Student: What is the starting design, and how does it sit on its target?

The target, an antirestriction protein from Pseudomonadota: MSTPRLYVGTYAKYNSGSIKGAWLDLDDYSDKDAFLEACKELHKDEADPELMFQDFEGFPRSYYSESSVSEELFAWIALDEDDRQLLEVYRENVDSDADIDRARDAFMGKADTKAEFAAQYLDDTCAFDGVPDWVKNYFDYEAYARDMEHDGITFARHDGDLWVFSND

The starting design, a 78-residue minibinder: QESALAAILRRFRNGDFRYFNSEGLLRALRYRMRRLRRRLRDSDSEDEEEGEVEEEAEEEEEEVEAVARAFREAEEAQ

Predicted complex (target, then binder):
Amino acid sequence: MSTPRLYVGTYAKYNSGSIKGAWLDLDDYSDKDAFLEACKELHKDEADPELMFQDFEGFPRSYYSESSVSEELFAWIALDEDDRQLLEVYRENVDSDADIDRARDAFMGKADTKAEFAAQYLDDTCAFDGVPDWVKNYFDYEAYARDMEHDGITFARHDGDLWVFSND
Amino acid sequence: QESALAAILRRFRNGDFRYFNSEGLLRALRYRMRRLRRRLRDSDSEDEEEGEVEEEAEEEEEEVEAVARAFREAEEAQ
Repeated sequence: MSTPRLYVGTYAKYNSGSIKGAWLDLDDYSDKDAFLEACKELHKDEADPELMFQDFEGFPRSYYSESSVSEELFAWIALDEDDRQLLEVYRENVDSDADIDRARDAFMGKADTKAEFAAQYLDDTCAFDGVPDWVKNYFDYEAYARDMEHDGITFARHDGDLWVFSND
Repeated sequence: QESALAAILRRFRNGDFRYFNSEGLLRALRYRMRRLRRRLRDSDSEDEEEGEVEEEAEEEEEEVEAVARAFREAEEAQ
């Protein structure tokens, strides 16, 4: 994944036909205020620059507009790669407005198939303690997983993995 | 110590019975009963190994009957 960065110009320069500006690496700034201060320093030739974010890389497009960045962007920058991926999968499949705490609370794990997740869940909750293995061979894990899905479990395929979330 | 089949009975009473392939399980029970009966028939000789086979057969028969009872009880609760 590329380094998160924004190309920072001003409306005054853009309206005069100038592309003067610079890429700023968002990893260099602890919060929005520090970033905006650096943007103003970059354009200190203007007494009151109206910043224009003209391009971006390395983060979800929803975190900025042409004229603003969200506080949430810098919280996202602070996440490690595993948490960024978790949040992306959760937002795409469950709740597009969720934060990382919602995604972490909902996350149950990964599996190869829905049936395999159901089998692991039943074993982890001791559902078959004392049951002979030959009897378990007649259990329909796919049907159980289907009912799990109807009862508030979300199964989301992402990059070959099945990600599992509880909505309750 | 609780028997394996008492544990199965508890699972059926919790409503998980509908997730079992009952026809397949009944065929497996019948196969196990037939295999046990064949072993008992073939063990009518009087050597000591026959006593161990008979004891294993009795344990498996109890297991098979407990599963069959669990199916009947779950069906009647529907």

Tutor: The binder has three helices. The loop after the first lays Tyr19 and Phe20 against a largely aromatic stretch of the target, including Tyr138, Phe139 and Tyr144. The first helix meets the target's loop from Cys126 to Pro132, while the second and third flank its Trp134. All structures and outcomes here are model predictions, untested by experiment.

Student: Does glutamine in place of the binder's Ala4 improve binding?

Tutor: No, it is predicted to be roughly neutral. In the first helix, Ala4 only grazes the target's Gly130, Val131 and Pro132, and glutamine grazes just Gly130. The longer polar side chain seems to find nothing useful at this edge. The starting design remains the baseline, the design to beat.

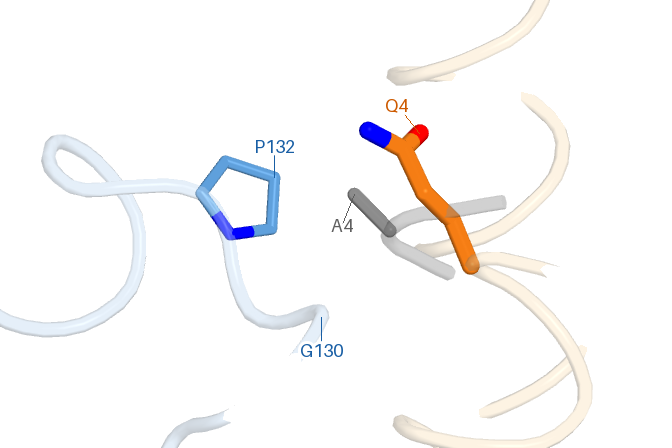
Glutamine in place of Ala4 near Gly130 and Pro132, with the old side chain gray, the new one orange and target residues blue. Throughout, dashed lines are the polar contacts of just the one model drawn; the text follows the consensus of the predictions, so the two can differ.

Student: Predict the consequence of alanine in place of Arg11, with lysine in place of Arg18.

Tutor: Probably stronger engagement. Arg11 hydrogen-bonds to the backbone of the target's Cys126 and Ala127; alanine instead rests against its Phe128. Lys18 only brushes the target's Asp147, where arginine makes a salt bridge. The binder's Phe20 also reaches Phe128, and its Arg10 bonds to the Asp129 backbone. A smaller residue 11 may let the helix settle closer, though the replacements cannot be judged separately. Both enter the baseline.

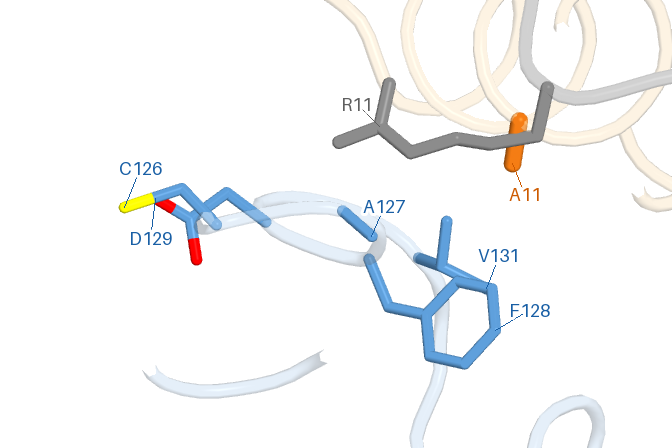
Alanine in place of Arg11, with the target's Cys126, Ala127, Phe128, Asp129 and Val131.

Student: Claim: glycine in place of Ala4, with histidine in place of Glu63, gives a better binder. Agree or disagree?

Tutor: Disagree; it is predicted to bind worse. Residue 4 stays marginal. In the third helix, Glu63 touches the target's Pro132 and hydrogen-bonds to its Trp134, whereas histidine holds neither. The binder's Ala11 and Phe20 also leave Phe128. Those losses, or glycine's tendency to loosen helices, could be responsible.

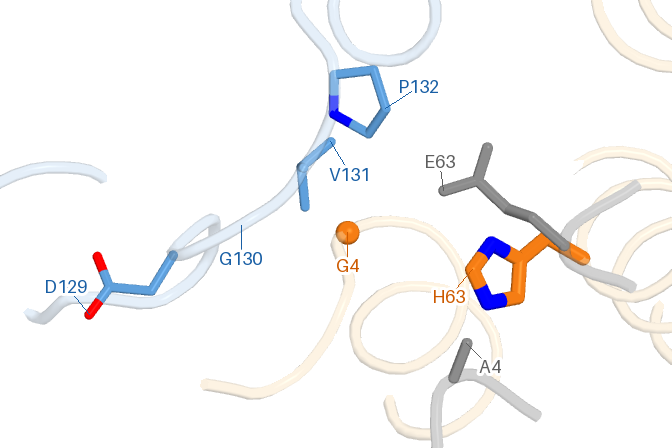
Glycine and histidine in place of Ala4 and Glu63 near the target's Asp129 to Pro132, with the old binder laid onto the new pose.

Student: How would you describe the impact of phenylalanine in place of Tyr19, with tyrosine in place of Ala28?

Tutor: Strongly negative, most likely. Phe19 keeps the ring contacts with the target's Phe139, Ala143 and Tyr144, but lacks the hydroxyl that bonds to Asp147. In the second helix, Ala28 fits against the target's Trp134 and Tyr138, while the bulkier tyrosine meets only Trp134. Either the missing bond or crowding could explain it.

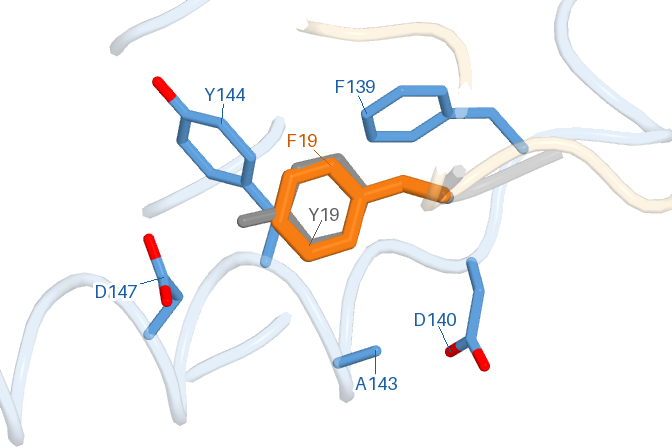
Phenylalanine in place of Tyr19, with the target's Phe139, Asp140, Ala143, Tyr144 and Asp147.

Student: Does glutamate in place of Asp16 improve binding?

Tutor: No, the prediction is about level. This loop aspartate skims the target's Phe139 and Tyr144, and glutamate makes no lasting contact. Presumably neither acid has much to offer those rings.

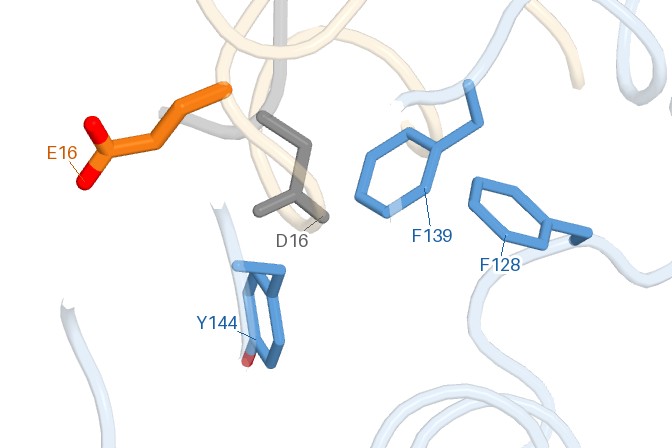
Glutamate in place of Asp16, with the target's Phe128, Phe139 and Tyr144.

Student: What do you predict for valine in place of both Leu29 and Arg32?

Tutor: Probably much weaker engagement. Both original side chains reach from the second helix to the target's Trp134. With the valines, no reliable bound arrangement emerges, so there are no new contacts to interpret. Valine branches next to the backbone and suits helices poorly, which may contribute.

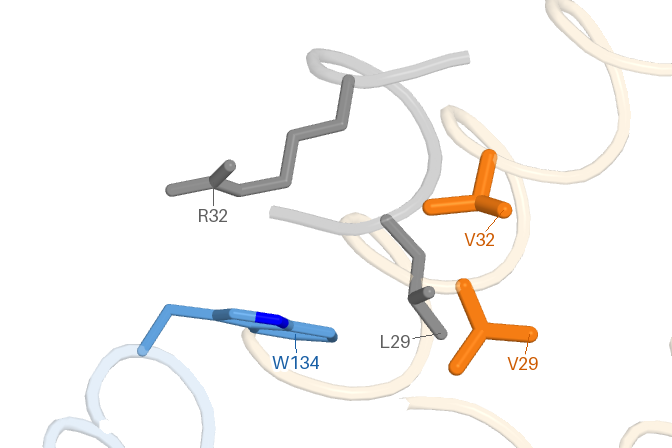
Valines in place of Leu29 and Arg32, with the target's Trp134.

Student: Claim: phenylalanine in place of Asp16, with glutamine in place of Arg72, beats the baseline.

Tutor: Agree, it is predicted to bind better. Where aspartate hardly makes contact, Phe16 nestles among the target's Leu122, Ala127, Phe128, Phe139 and Tyr144. Residue 72, in the third helix, stays off the target. A ring filling a hydrophobic pocket is a plausible explanation, although the pairing leaves that unproven. Both are carried forward.

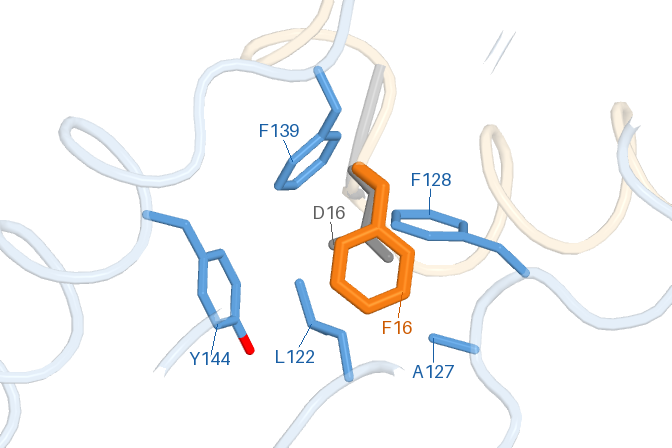
Phenylalanine in place of Asp16, with the target's Leu122, Ala127, Phe128, Phe139 and Tyr144.

Student: What is the impact of tyrosine in place of Ala7, with tryptophan in place of Phe16?

Tutor: Very negative, most likely. In the first helix, Ala7 lies against the target's Gly130 and Val131; tyrosine reaches farther, bonding to the backbone from Ala127 to Asp129. But the binder's Arg10 loses its bonds to that same backbone, and Trp16 misses the target's Phe139 and Tyr144. The larger rings may displace more than they add.

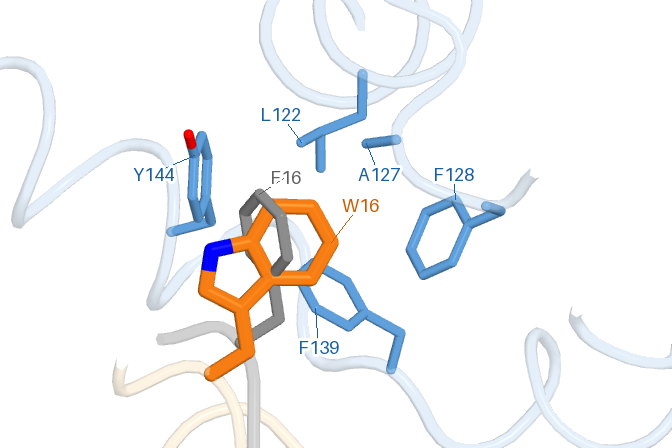
Tryptophan in place of Phe16, with the target's Leu122, Ala127, Phe128, Phe139 and Tyr144.

Student: Does serine in place of Ala4, with tyrosine in place of Gly24, improve binding?

Tutor: No, predicted binding is worse. Serine touches the target's Pro132 as alanine does. In the second helix, Tyr24 presses on the target's Tyr138, which glycine only skims. Meanwhile the binder's Leu25 loses Val135 and its Arg10 loses the Ala127 backbone, so the added bulk may be shifting the fit.

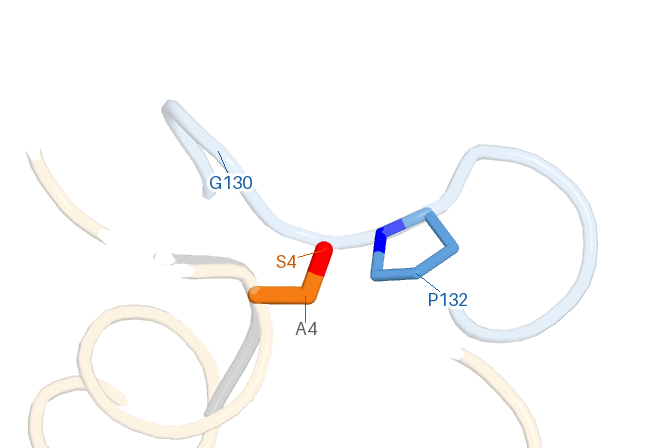
Serine in place of Ala4, with the target's Gly130 and Pro132.

Student: Predict the consequence of valine in place of Phe16, with tryptophan in place of Val67.

Tutor: Probably far weaker engagement. Of the pocket around Phe16, valine reaches only the target's Phe139. In the third helix, Trp67 trades valine's contact with the target's Trp134 for Pro132 and Val135. An underfilled pocket, an oversized residue 67, or both could be at fault.

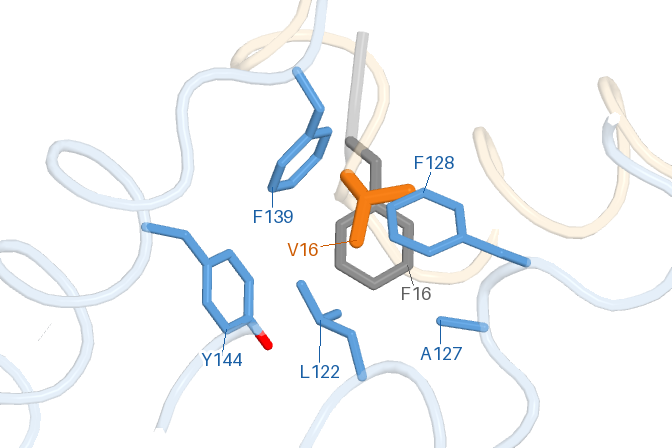
Valine in place of Phe16, with the target's Leu122, Ala127, Phe128, Phe139 and Tyr144.

Student: Claim: valine in place of Gly24, with alanine in place of Glu63, is an improvement.

Tutor: Disagree; it is expected to bind much worse. Val24 leans on the target's Tyr138, but the binder's Asn21 loses its backbone hydrogen bond to that residue. Ala63 cannot bond to Trp134 and only grazes Pro132. The new hydrophobic contact apparently fails to repay these losses.

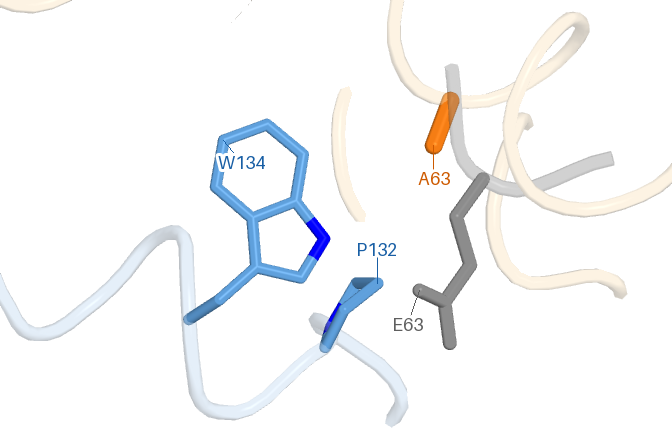
Alanine in place of Glu63, with the target's Pro132 and Trp134.

Student: How would you describe phenylalanine in place of Gly24, with methionine in place of Glu63?

Tutor: Strongly negative, most likely. Phe24 also meets the target's Tyr138, while methionine brushes Trp134 without glutamate's hydrogen bond. The binder's Val67 leaves Trp134 too. Each candidate with a side chain at 24 fares poorly, suggesting limited room, but each carries another replacement.

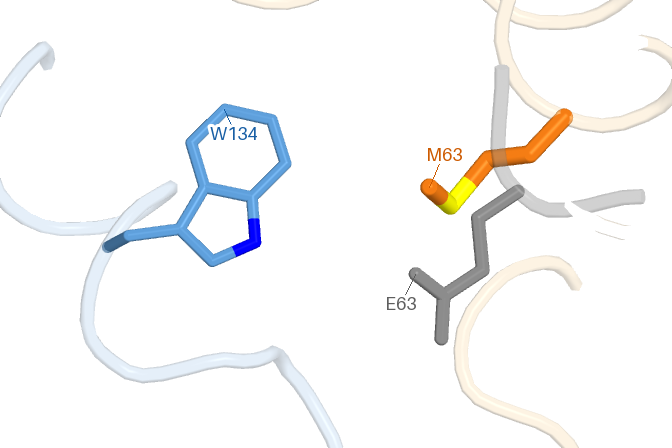
Methionine in place of Glu63 beside the target's Trp134, with the old binder laid onto the new pose.

Student: Does alanine in place of Leu29 improve binding?

Tutor: Yes, according to the prediction. Leucine by now only grazes the target's Trp134, whereas alanine sits against it. The binder's Val64 also reaches Trp134, and its Ile8 and Phe71 reach Val135. A small, helix-friendly residue seems to let the helices close around this patch. Glu63 loses its Pro132 contact and Trp134 bond, so these appear dispensable here. Ala29 joins the baseline.

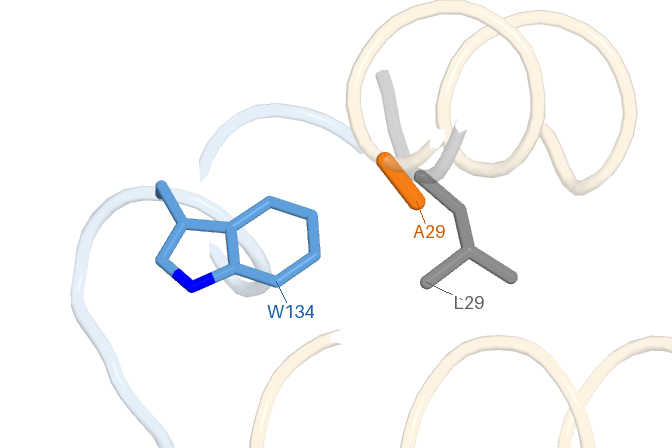
Alanine in place of Leu29, with the target's Trp134.

Student: What do you predict for asparagine in place of Ala7, with isoleucine in place of Ala68?

Tutor: Probably no change in engagement. Asn7 gains a hydrogen bond to the target's Gly130 backbone but gives up Val131, perhaps an even trade. Residue 68, in the third helix, stays clear of the target either way. The baseline stands.

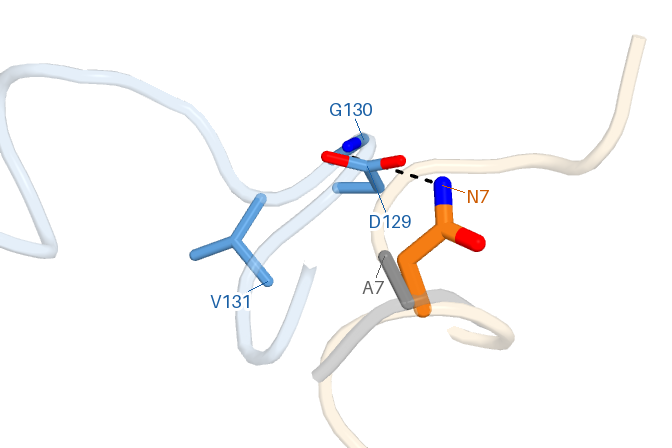
Asparagine in place of Ala7, with the target's Asp129, Gly130 and Val131.

Student: Claim: isoleucine in place of Ala7, with glutamine in place of Asn21, binds better.

Tutor: Disagree; it is predicted to bind far worse. Ile7 keeps the target's Gly130 and Val131, and Gln21 keeps both the backbone bond and the contact with Tyr138. Those contacts don't explain the drop. The binder's Ala4 and Ile8 lose their hold, however, so the first helix may be nudged away.

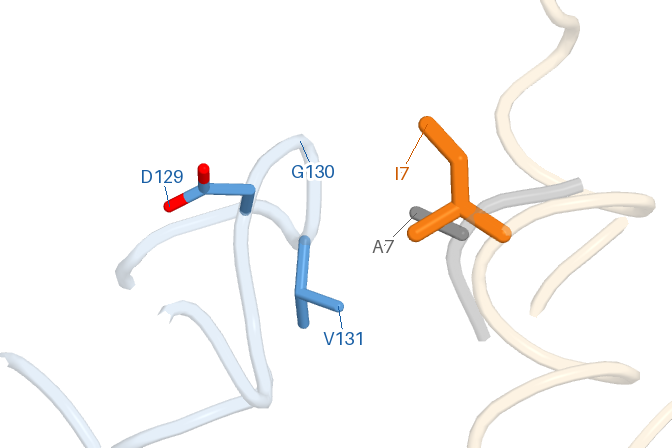
Isoleucine in place of Ala7, with the target's Asp129, Gly130 and Val131.

Student: What is the impact of lysine in place of Arg32?

Tutor: Negligible, most likely. Both lie against the target's Trp134, and their long, positively charged side chains seem interchangeable there. Arginine stays.

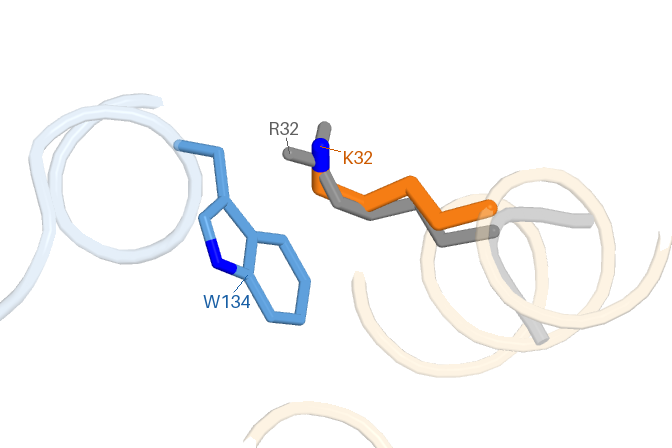
Lysine in place of Arg32, with the target's Trp134.

Student: Does methionine in place of Arg10, with aspartate in place of Ala29, improve binding?

Tutor: No, predicted binding is far worse, and the binder finds no dependable placement. Methionine cannot supply arginine's side-chain bond to the target's Asp129 backbone, and aspartate would bring a charge where alanine meets Trp134. Either might be the cause.

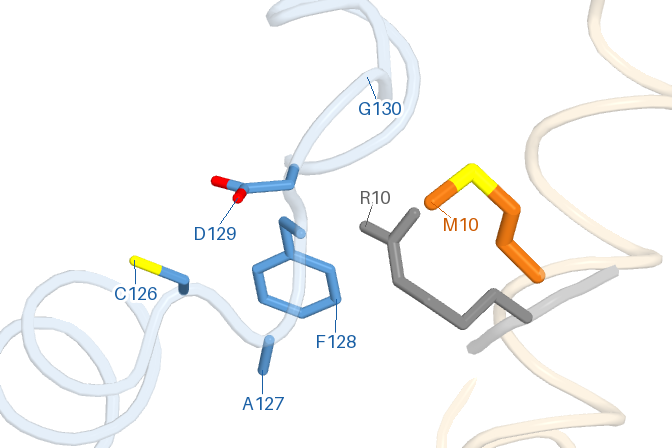
Methionine in place of Arg10, with the target's loop from Cys126 to Gly130.

Student: Predict the consequence of glutamate in place of Lys18, with methionine in place of Arg32.

Tutor: Probably no change in engagement, so neither is kept. In this baseline Lys18 forms a salt bridge with the target's Asp147, which glutamate abandons. Met32 still lies against Trp134. Unless the effects cancel, the bridge matters little, and residue 32 needs reach more than charge.

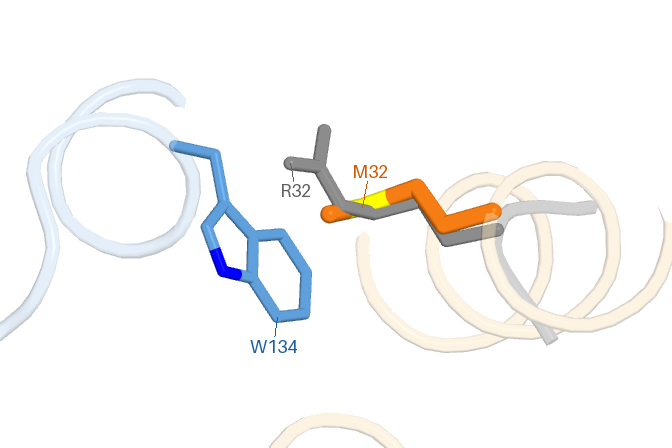
Methionine in place of Arg32, with the target's Trp134.

Student: Which design comes out best?

Tutor: The one carrying Ala11, Phe16, Lys18, Ala29 and Gln72. It is predicted to bind far better than the start, with a confidently modelled interface.

Its sequence: QESALAAILRAFRNGFFKYFNSEGLLRAARYRMRRLRRRLRDSDSEDEEEGEVEEEAEEEEEEVEAVARAFQEAEEAQ

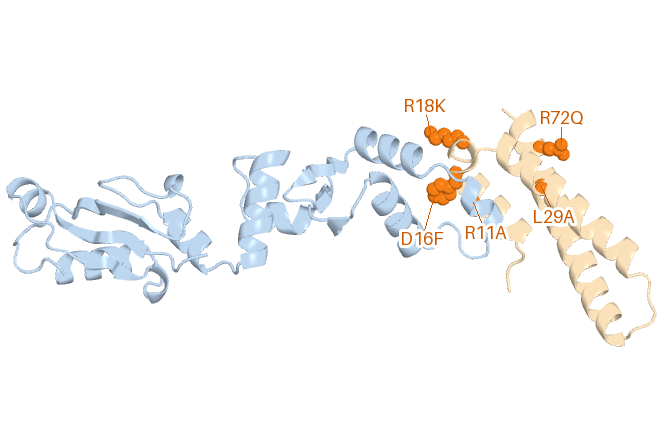
The final complex, with the target pale blue, the binder pale orange and side chains that differ from the start as orange spheres.

Student: So what does this target want from a binder?

Tutor: The predictions favor an aromatic binder loop: Phe16 in the pocket between the target's Leu122, Phe128 and Tyr144, Tyr19 bonding to its Asp147, and Phe20 spanning Phe128, Val135, Tyr138 and Phe139. Backbone bonds from the binder's Tyr19 and Asn21 hold this loop to Asp140 and Tyr138.

On the helices, they favor small residues at close approaches: Ala11 against the target's Phe128, Ala28 against Tyr138 and, best supported, Ala29 against Trp134. The binder's Ile8, Leu25, Val64, Val67 and Phe71 add hydrophobic cover around Trp134 and Val135, while Arg10 bonds to the Asp129 backbone. Position 32 accepts long side chains, charged or not, and the charge at 18 seems unimportant.

They disfavor bulky hydrophobic residues at 7, 24, 28 and 67, valine or tryptophan at 16, valine or aspartate at 29, and removing Tyr19's hydroxyl, Arg10 or Glu63. Those warnings come from paired replacements, so each is tentative.